The starting design is a nanobody (VHH) directed at a STAS-like domain-containing protein from Pasteurellaceae.

Target sequence: MNTIIVEDLIGSQIAVSMPLGDKLHEKIIESFSSQEMVELNFINIDTYATPFFNASIGRLLKDYSIIELQEKLKFTNISEGGRNLLNRVIANAIEFYKNPDEIKKYVNELGEV

Starting nanobody: DVQLVESGGGLVQPGGSLRLSCVASGFDLDDYAMGWVRQAPGKGLEWVSDIYWTDLKLYADSVKGRFAISRDNAKNTLYLQMNRLKPEDTAVYYCARHSYRRGSRGGFAIDIAGQGTQVTVSS

Backbone model:
Amino acid sequence: MNTIIVEDLIGSQIAVSMPLGDKLHEKIIESFSSQEMVELNFINIDTYATPFFNASIGRLLKDYSIIELQEKLKFTNISEGGRNLLNRVIANAIEFYKNPDEIKKYVNELGEV
Amino acid sequence: DVQLVESGGGLVQPGGSLRLSCVASGFDLDDYAMGWVRQAPGKGLEWVSDIYWTDLKLYADSVKGRFAISRDNAKNTLYLQMNRLKPEDTAVYYCARHSYRRGSRGGFAIDIAGQGTQVTVSS
Repeated sequence: MNTIIVEDLIGSQIAVSMPLGDKLHEKIIESFSSQEMVELNFINIDTYATPFFNASIGRLLKDYSIIELQEKLKFTNISEGGRNLLNRVIANAIEFYKNPDEIKKYVNELGEV
Repeated sequence: DVQLVESGGGLVQPGGSLRLSCVASGFDLDDYAMGWVRQAPGKGLEWVSDIYWTDLKLYADSVKGRFAISRDNAKNTLYLQMNRLKPEDTAVYYCARHSYRRGSRGGFAIDIAGQGTQVTVSS
């Protein structure tokens, strides 16, 4: 487990800006090279905003599918409001970068039913 | 033993509603990407909906706005609420657990599915 304490990385309890999101994104990409699960620990983060999550997490969907990210990322100590915002960002990023119809193709190719 | 058991299918008129249930045993639903796939007579499998570890929910375009996926972690049960049903929704519906598989498109693999429950939408 490779743990990133978000407050320590961004130096703030207020995770709202694109530049701070960029900082987290770069650390996540660096950490992916270790092939360990990456824990993003949101302890002590008081405020979240869309620009932060777009820059840090949404951008990952350009190169990683959602099922791949489920195997690589863990979110801990994130508030309910933060989680709802994160999910909106992820959904929008999936639509922006990739087409959900790719899932249909892989299901059909597996033939496991 | 890891198992998924679907129920709640049946015969319904166009415009009607059904709620499918999928009870999981041998693992916790909230640890996995879970979803619904369906197979119409003589057709291949079609993805319907998924729910992910963050509770993010995704839907196929053909069902978006009409179907709602959910789970109740206390009951270890996955649901699919199906509204405004159409004849083209007629299929066997399977509950599925997904895993990541390198090399698969998008990395998706179904590693466990249930026996299926029949949904028939007809006048």

All structures and binding outcomes here are computational estimates, and none has been measured. Numbering runs sequentially along each chain and follows no antibody scheme.

The nanobody sits against a largely helical surface. In its CDR2 loop, Y52 touches target I66, while W53 lies against target I66, L69, Q70 and F75. Binder T54 meets target F75 and hydrogen-bonds to N87, and binder L56 rests on target N87 and I90. In CDR3, Y100 covers target I67 and E68, R105 forms a salt bridge with target E102, and F108 contacts target I66, I67 and I103. This design is the first lead.

## Round 1: Y52W + L56D

Here's what Y52W + L56D does to this binder: it sharply lowers predicted affinity. The variant cannot be placed reliably, so its contacts are unknown. Binder Y52 touches target I66, where tryptophan may be too large, and aspartate at 56 would put a charge beside the target's nonpolar I90. Either could be responsible.

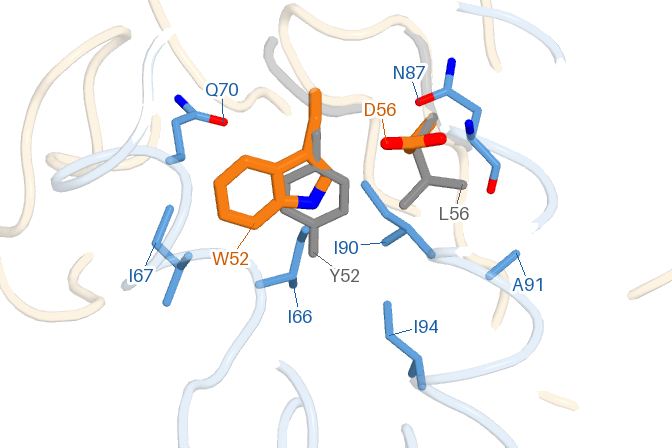
L56D and Y52W laid onto the earlier pose near target I66, N87 and I90, with old side chains gray, new ones orange and target residues blue. These views use one predicted model apiece and draw its polar contacts as dashes; the text goes by what most predictions agree on, which may be fewer bonds.

## Round 2: D50W + F108L

For the D50W + F108L variant, predicted binding deteriorates badly, and no dependable pose emerges. Binder D50 only grazes target I103, but tryptophan would add considerable bulk there. Leucine at 108 removes the ring that covers target I66, I67 and I103.

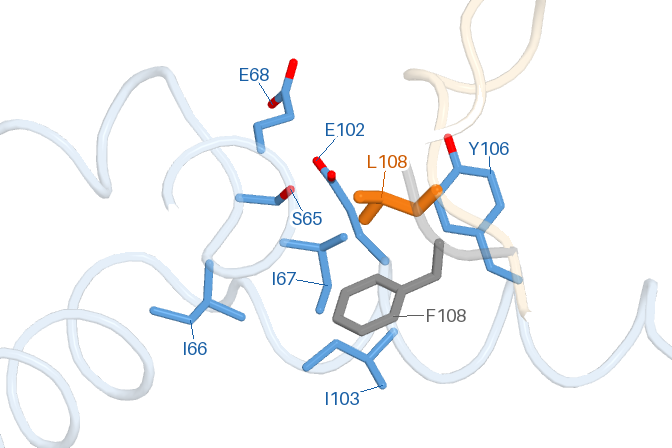
F108L near target I66, I67 and I103.

## Round 3: T54V + L56F

Against the target, T54V + L56F is predicted to perform better than the current lead. Valine gives up threonine's side-chain hydrogen bond to target N87, keeps the backbone one, and contacts target R83 and L86 as well as F75. Phenylalanine extends leucine's footprint to target I66, A91 and I94. Nearby, binder W53 gains target I90, while binder G106 loses its backbone bond to target S65.

Broader nonpolar coverage plausibly outweighs the lost bonds, though neither mutation can be credited alone. Both are carried forward.

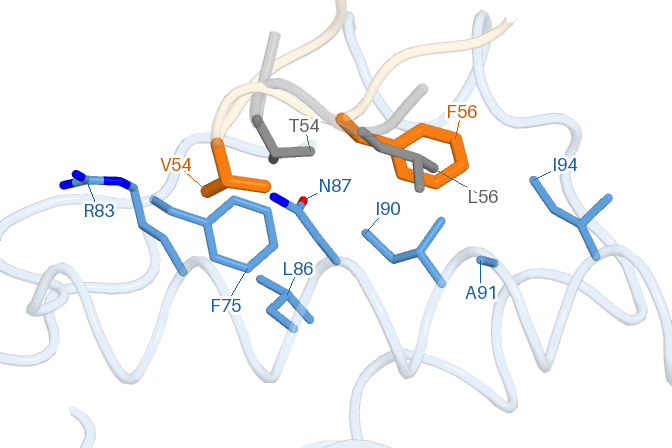
L56F and T54V among target F75, L86, N87, I90 and I94.

## Round 4: D30L + G106K

D30L + G106K greatly lowers predicted affinity, leaving the pose uncertain. In the current lead, D30 just brushes target Q70, and G106 skirts target S65 and I67. Such light contacts do not explain the loss, though glycine may permit a loop shape that lysine cannot adopt.

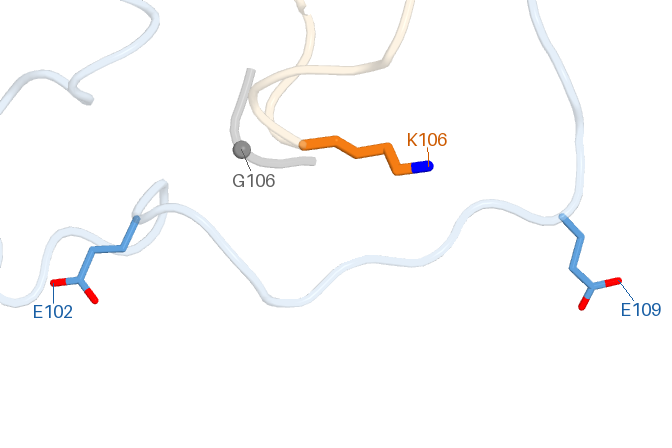
G106K with target E102 and E109.

## Round 5: W53N + F56L

For W53N + F56L, modelled binding is far weaker, with no trustworthy placement. Binder W53 spans target I66, L69, Q70, F75 and I90, and binder F56 covers the adjoining patch. Exchanging both rings for smaller side chains, one of them polar, probably strips out much of the hydrophobic core of the interface.

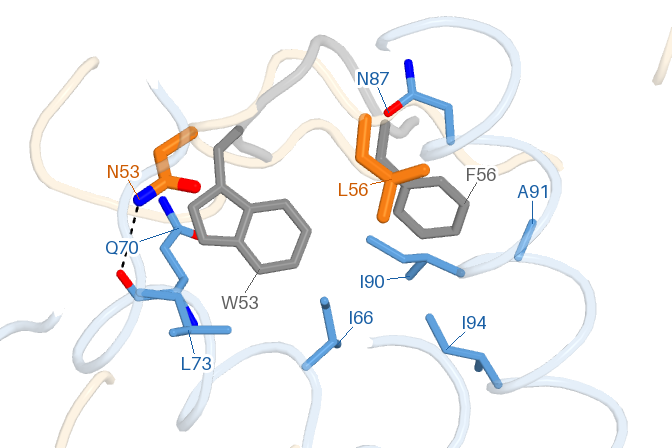
W53N and F56L near target I66, Q70, I90 and I94.

## Round 6: D30H + R105N

The D30H + R105N variant is predicted to fare far worse than the current lead and has no reliable pose. Binder D30 hardly reaches target Q70, and binder R105 now lies against target E109. Two charges disappear, but these sparse contacts leave the size of the drop unexplained.

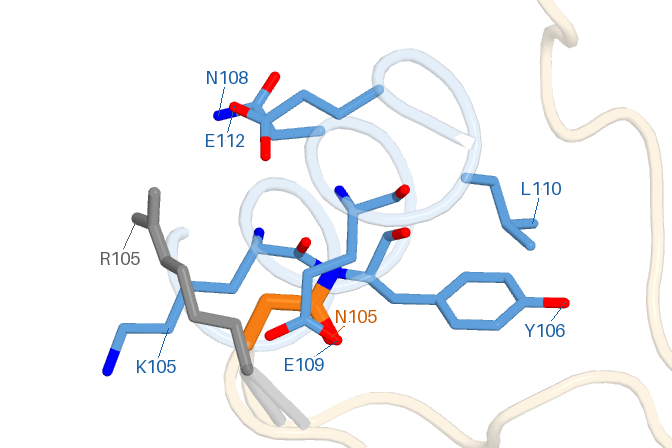
R105N laid onto the earlier pose beside target K105, Y106 and E109.

## Round 7: L58W + Y100N

Here's what L58W + Y100N does: it cuts computed affinity steeply and leaves the complex unresolved. Binder L58 is marginal, just reaching target I103. Binder Y100, however, lies across target I67, E68 and E71, a surface that asparagine is probably too short to cover. The added bulk at 58 may also contribute.

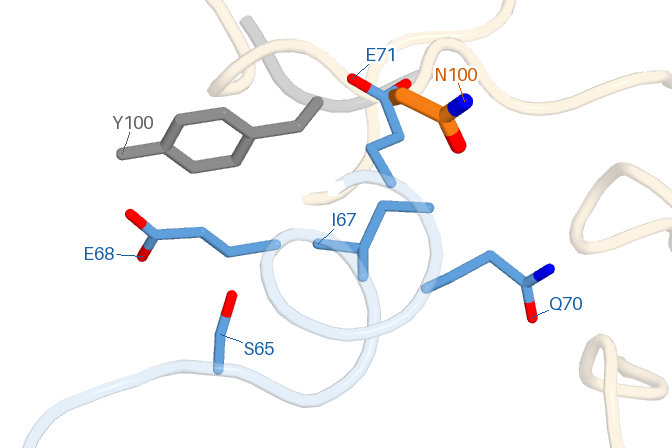
Y100N laid onto the earlier pose beside target I67, E68 and E71.

## Round 8: V54F + F56A

For V54F + F56A, predicted binding stays about the same. Alanine at 56 retains only target A91, while the new ring at 54 keeps valine's partners and also presses against target N87 and I90. Binder Y52 picks up target I94. Neighbouring rings thus appear to compensate for the missing one. The current lead keeps V54 and F56.

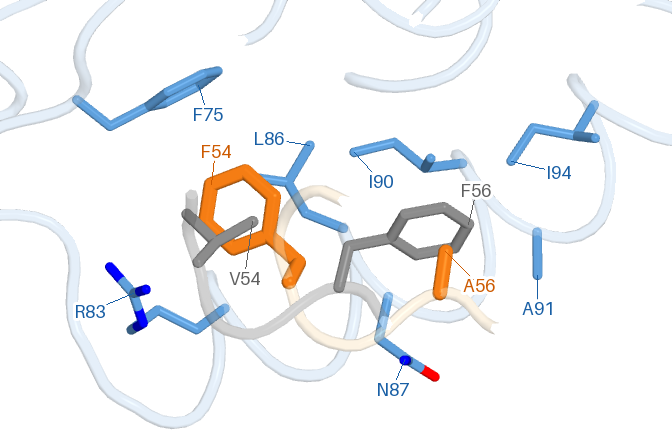
V54F and F56A among target F75, L86, N87, I90 and A91.

## Round 9: F56L + Y100V

Against the target, F56L + Y100V is computed to do far worse than the current lead, without a credible pose. Both replacements remain hydrophobic but are smaller than the rings facing target I90 and I94 on one side and target I67 and E68 on the other. Hydrophobic character alone seems insufficient at one or both positions.

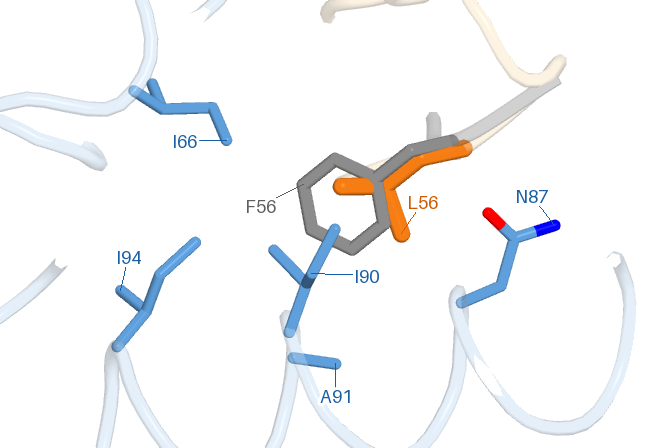
F56L near target I66, I90, A91 and I94.

## Round 10: S104G + G106H

S104G + G106H lowers predicted affinity. Binder position 104 makes no lasting contact in either form. Histidine at 106 trades glycine's faint contact with target S65 and I67 for equally faint contact with target I103 and Y106, and binder Y100 stops resting on target E71. A change in CDR3 shape is a possible cause.

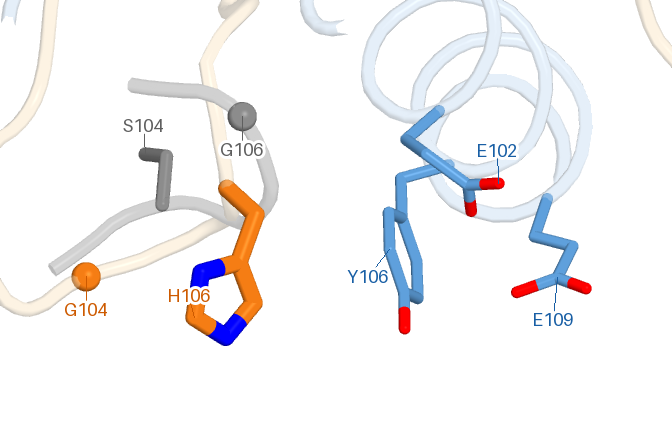
G106H and S104G with target E102, Y106 and E109.

## Round 11: V54F + R105K

For V54F + R105K, binding is expected to weaken. The ring at 54 reaches target I78, but the pose shifts and binder F56 loses target I66. Lysine at 105 fails to keep arginine's contact with target E109. Rings at both 54 and 56 may compete for space, although the lysine could equally be the cause.

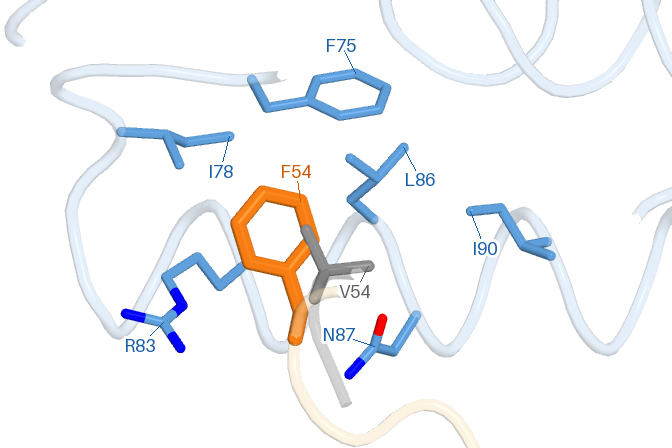
V54F among target F75, I78, R83 and L86.

## Round 12: F56M + S104A

In the model, F56M + S104A performs far worse than the current lead and finds no convincing placement. Binder S104 has no stable partner, so suspicion falls on position 56, where flexible methionine may substitute poorly for a flat ring against target I90, A91 and I94. An effect of alanine on CDR3 remains possible.

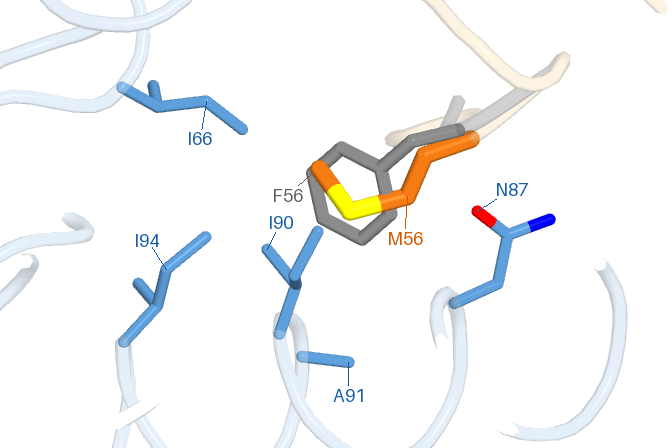
F56M near target N87, I90, A91 and I94.

## Round 13: D31N + Y100N

Here's what D31N + Y100N does: it lowers expected affinity by a wide margin. Neutralizing binder D31 removes its salt bridge with target K74. Asparagine at 100 still touches target E71 but loses the backbone hydrogen bond to it, along with the contacts to target I67 and E68. Both losses plausibly matter.

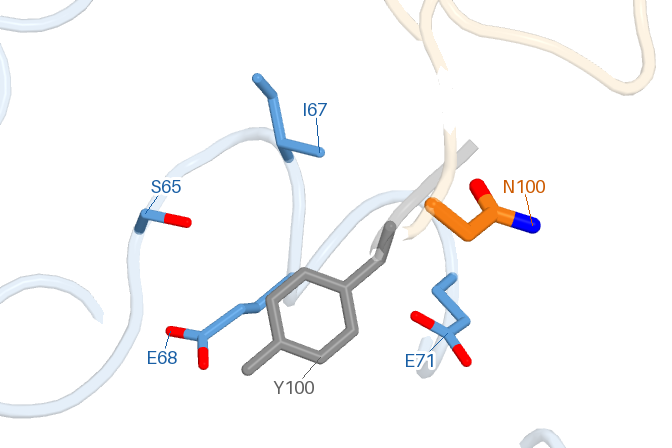
Y100N beside target I67, E68 and E71.

## Round 14: A33P + W53L

For A33P + W53L, modelled binding deteriorates. Proline keeps alanine's contact with target Q70. Leucine holds target I66, Q70 and F75 but misses L69 and I90, and it cannot make tryptophan's side-chain hydrogen bonds. The pose shifts, loosening binder Y100, and a new salt bridge from binder D55 to target R83 apparently does not compensate.

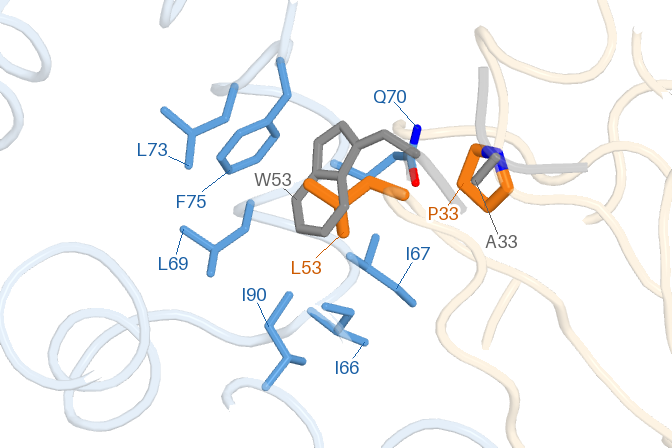
W53L and A33P near target I66, L69, Q70 and F75.

## Round 15: H98R + F108R

Against the target, H98R + F108R is predicted to outperform the current lead. Binder position 98 only skims target I67 and E71, before and after. At 108, arginine keeps target I67 but gives up phenylalanine's contacts with target Y106 and L110 as the pose shifts.

The contacts do not explain the gain. Added positive charge may suit a target surface rich in glutamates, including E68, E71, E102 and E109. Both arginines are carried forward.

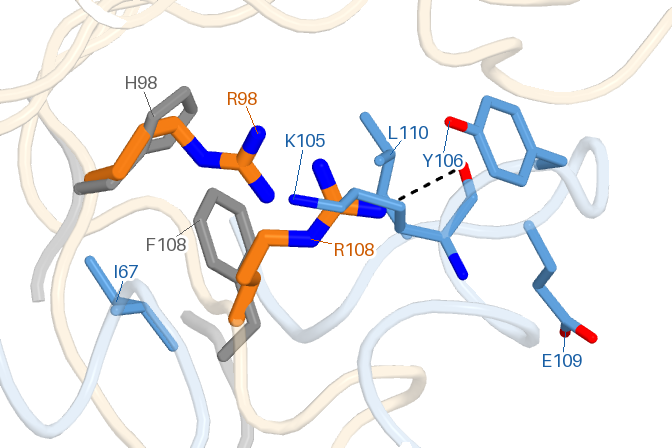
F108R and H98R with target I67, Y106, E109 and L110.

## Round 16: Y52I + V54F

Y52I + V54F sharply reduces predicted affinity. Isoleucine retains tyrosine's contacts with target I66 and I67. Phenylalanine at 54 lacks valine's backbone hydrogen bond to target N87, and binder F56 also loses touch with that residue. Crowding between the two rings is again plausible, but removing the tyrosine may matter too.

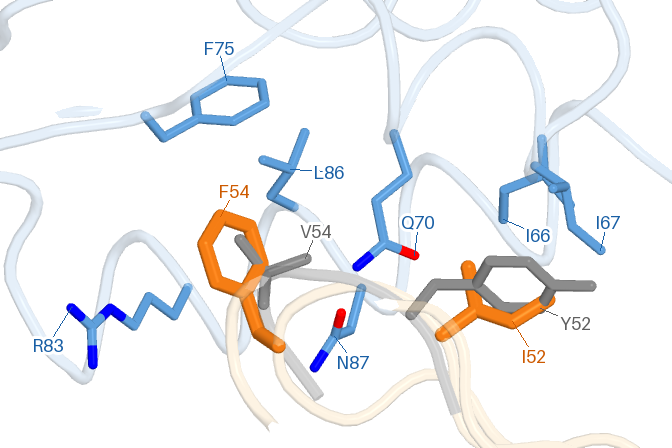
V54F and Y52I near target I66, I67, F75 and N87.

## Round 17: Y52H + R108T

For Y52H + R108T, computed binding falls steeply. Histidine keeps target I66 and I67 and adds Y106, while threonine keeps target I67 and gains a backbone hydrogen bond to E109. The shifted pose adds hydrogen bonds to target Q70 but separates binder V54 from target R83. These changes hardly explain the drop, which may reflect the lost charge or the smaller, more polar ring.

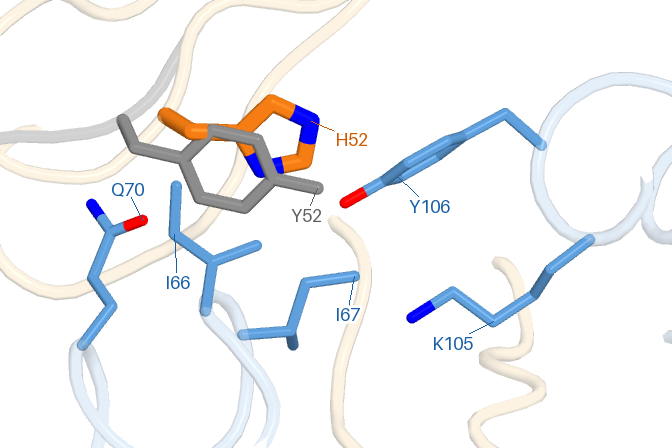
Y52H beside target I66, I67 and Y106.

## Round 18: W53F + R105P

The W53F + R105P variant is predicted to bind better than the current lead. Phenylalanine covers target I66, L69, Q70, F75 and I90 just as tryptophan does, and it keeps the backbone bond to Q70. The indole's hydrogen bond to the backbone of target L73 is lost and seems dispensable. Proline at 105 contacts target Y106 in place of E109 and may stiffen CDR3. The two effects cannot be separated, and both mutations are carried forward.

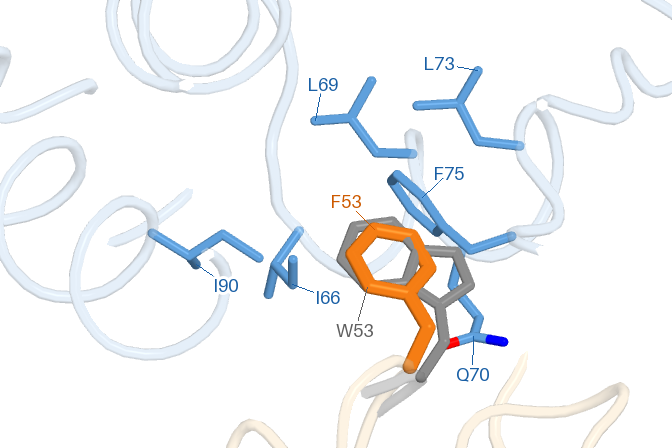
W53F among target I66, L69, Q70, F75 and I90.

## Round 19: F53R + R108K

Here's what F53R + R108K does: it lowers predicted affinity. Arginine at 53 abandons target I66, L69, F75 and I90 for M37 and K74, hydrogen-bonding to the target backbone at Q70 and L73. Lysine at 108 keeps target I67 but loses the Y106 contact and E102 salt bridge that binder R108 makes in the current lead. The pose shifts, and binder D31 loses its salt bridge to target K74. The new hydrogen bonds seem a poor exchange.

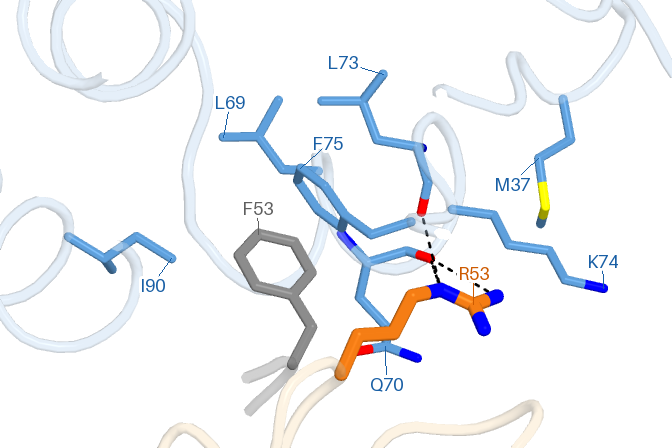
F53R near target M37, Q70, L73 and K74.

## The final design

The best design comes from round 18 and is predicted to bind far better than the start, with a confidently modelled interface. It carries W53F + T54V + L56F + H98R + R105P + F108R.

Final sequence: DVQLVESGGGLVQPGGSLRLSCVASGFDLDDYAMGWVRQAPGKGLEWVSDIYFVDFKLYADSVKGRFAISRDNAKNTLYLQMNRLKPEDTAVYYCARRSYRRGSPGGRAIDIAGQGTQVTVSS

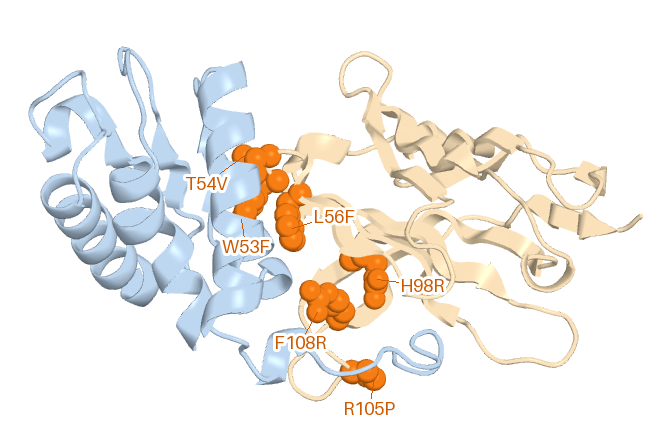
The whole final complex, with the target pale blue, the binder pale orange and side chains that differ from the start as orange spheres.

The predictions favor a hydrophobic CDR2 at the centre of the interface, although mutations always come in pairs, so single-position preferences are inferences. Binder position 53 suits an aromatic ring reaching target L69, F75 and I90. Compact V54 pairs well with F56, which covers target I66, I90, A91 and I94, and binder Y52 completes the patch over target I66 and I67.

Around this centre, the predictions favor complementary charges: binder D31 with target K74, binder D55 with target R83, and binder R108 with target E102. In CDR3 they also favor tyrosine at 100 against target I67 and E68, proline at 105 against target Y106, arginine at 98 and glycine at 106.

They disfavor small or polar replacements at binder positions 53 and 100, loss of the ring at 56 without a compensating one at 54, and rings at both 54 and 56 together. Extra hydrogen bonds do not rescue the variants that give up nonpolar coverage or a well-placed charge.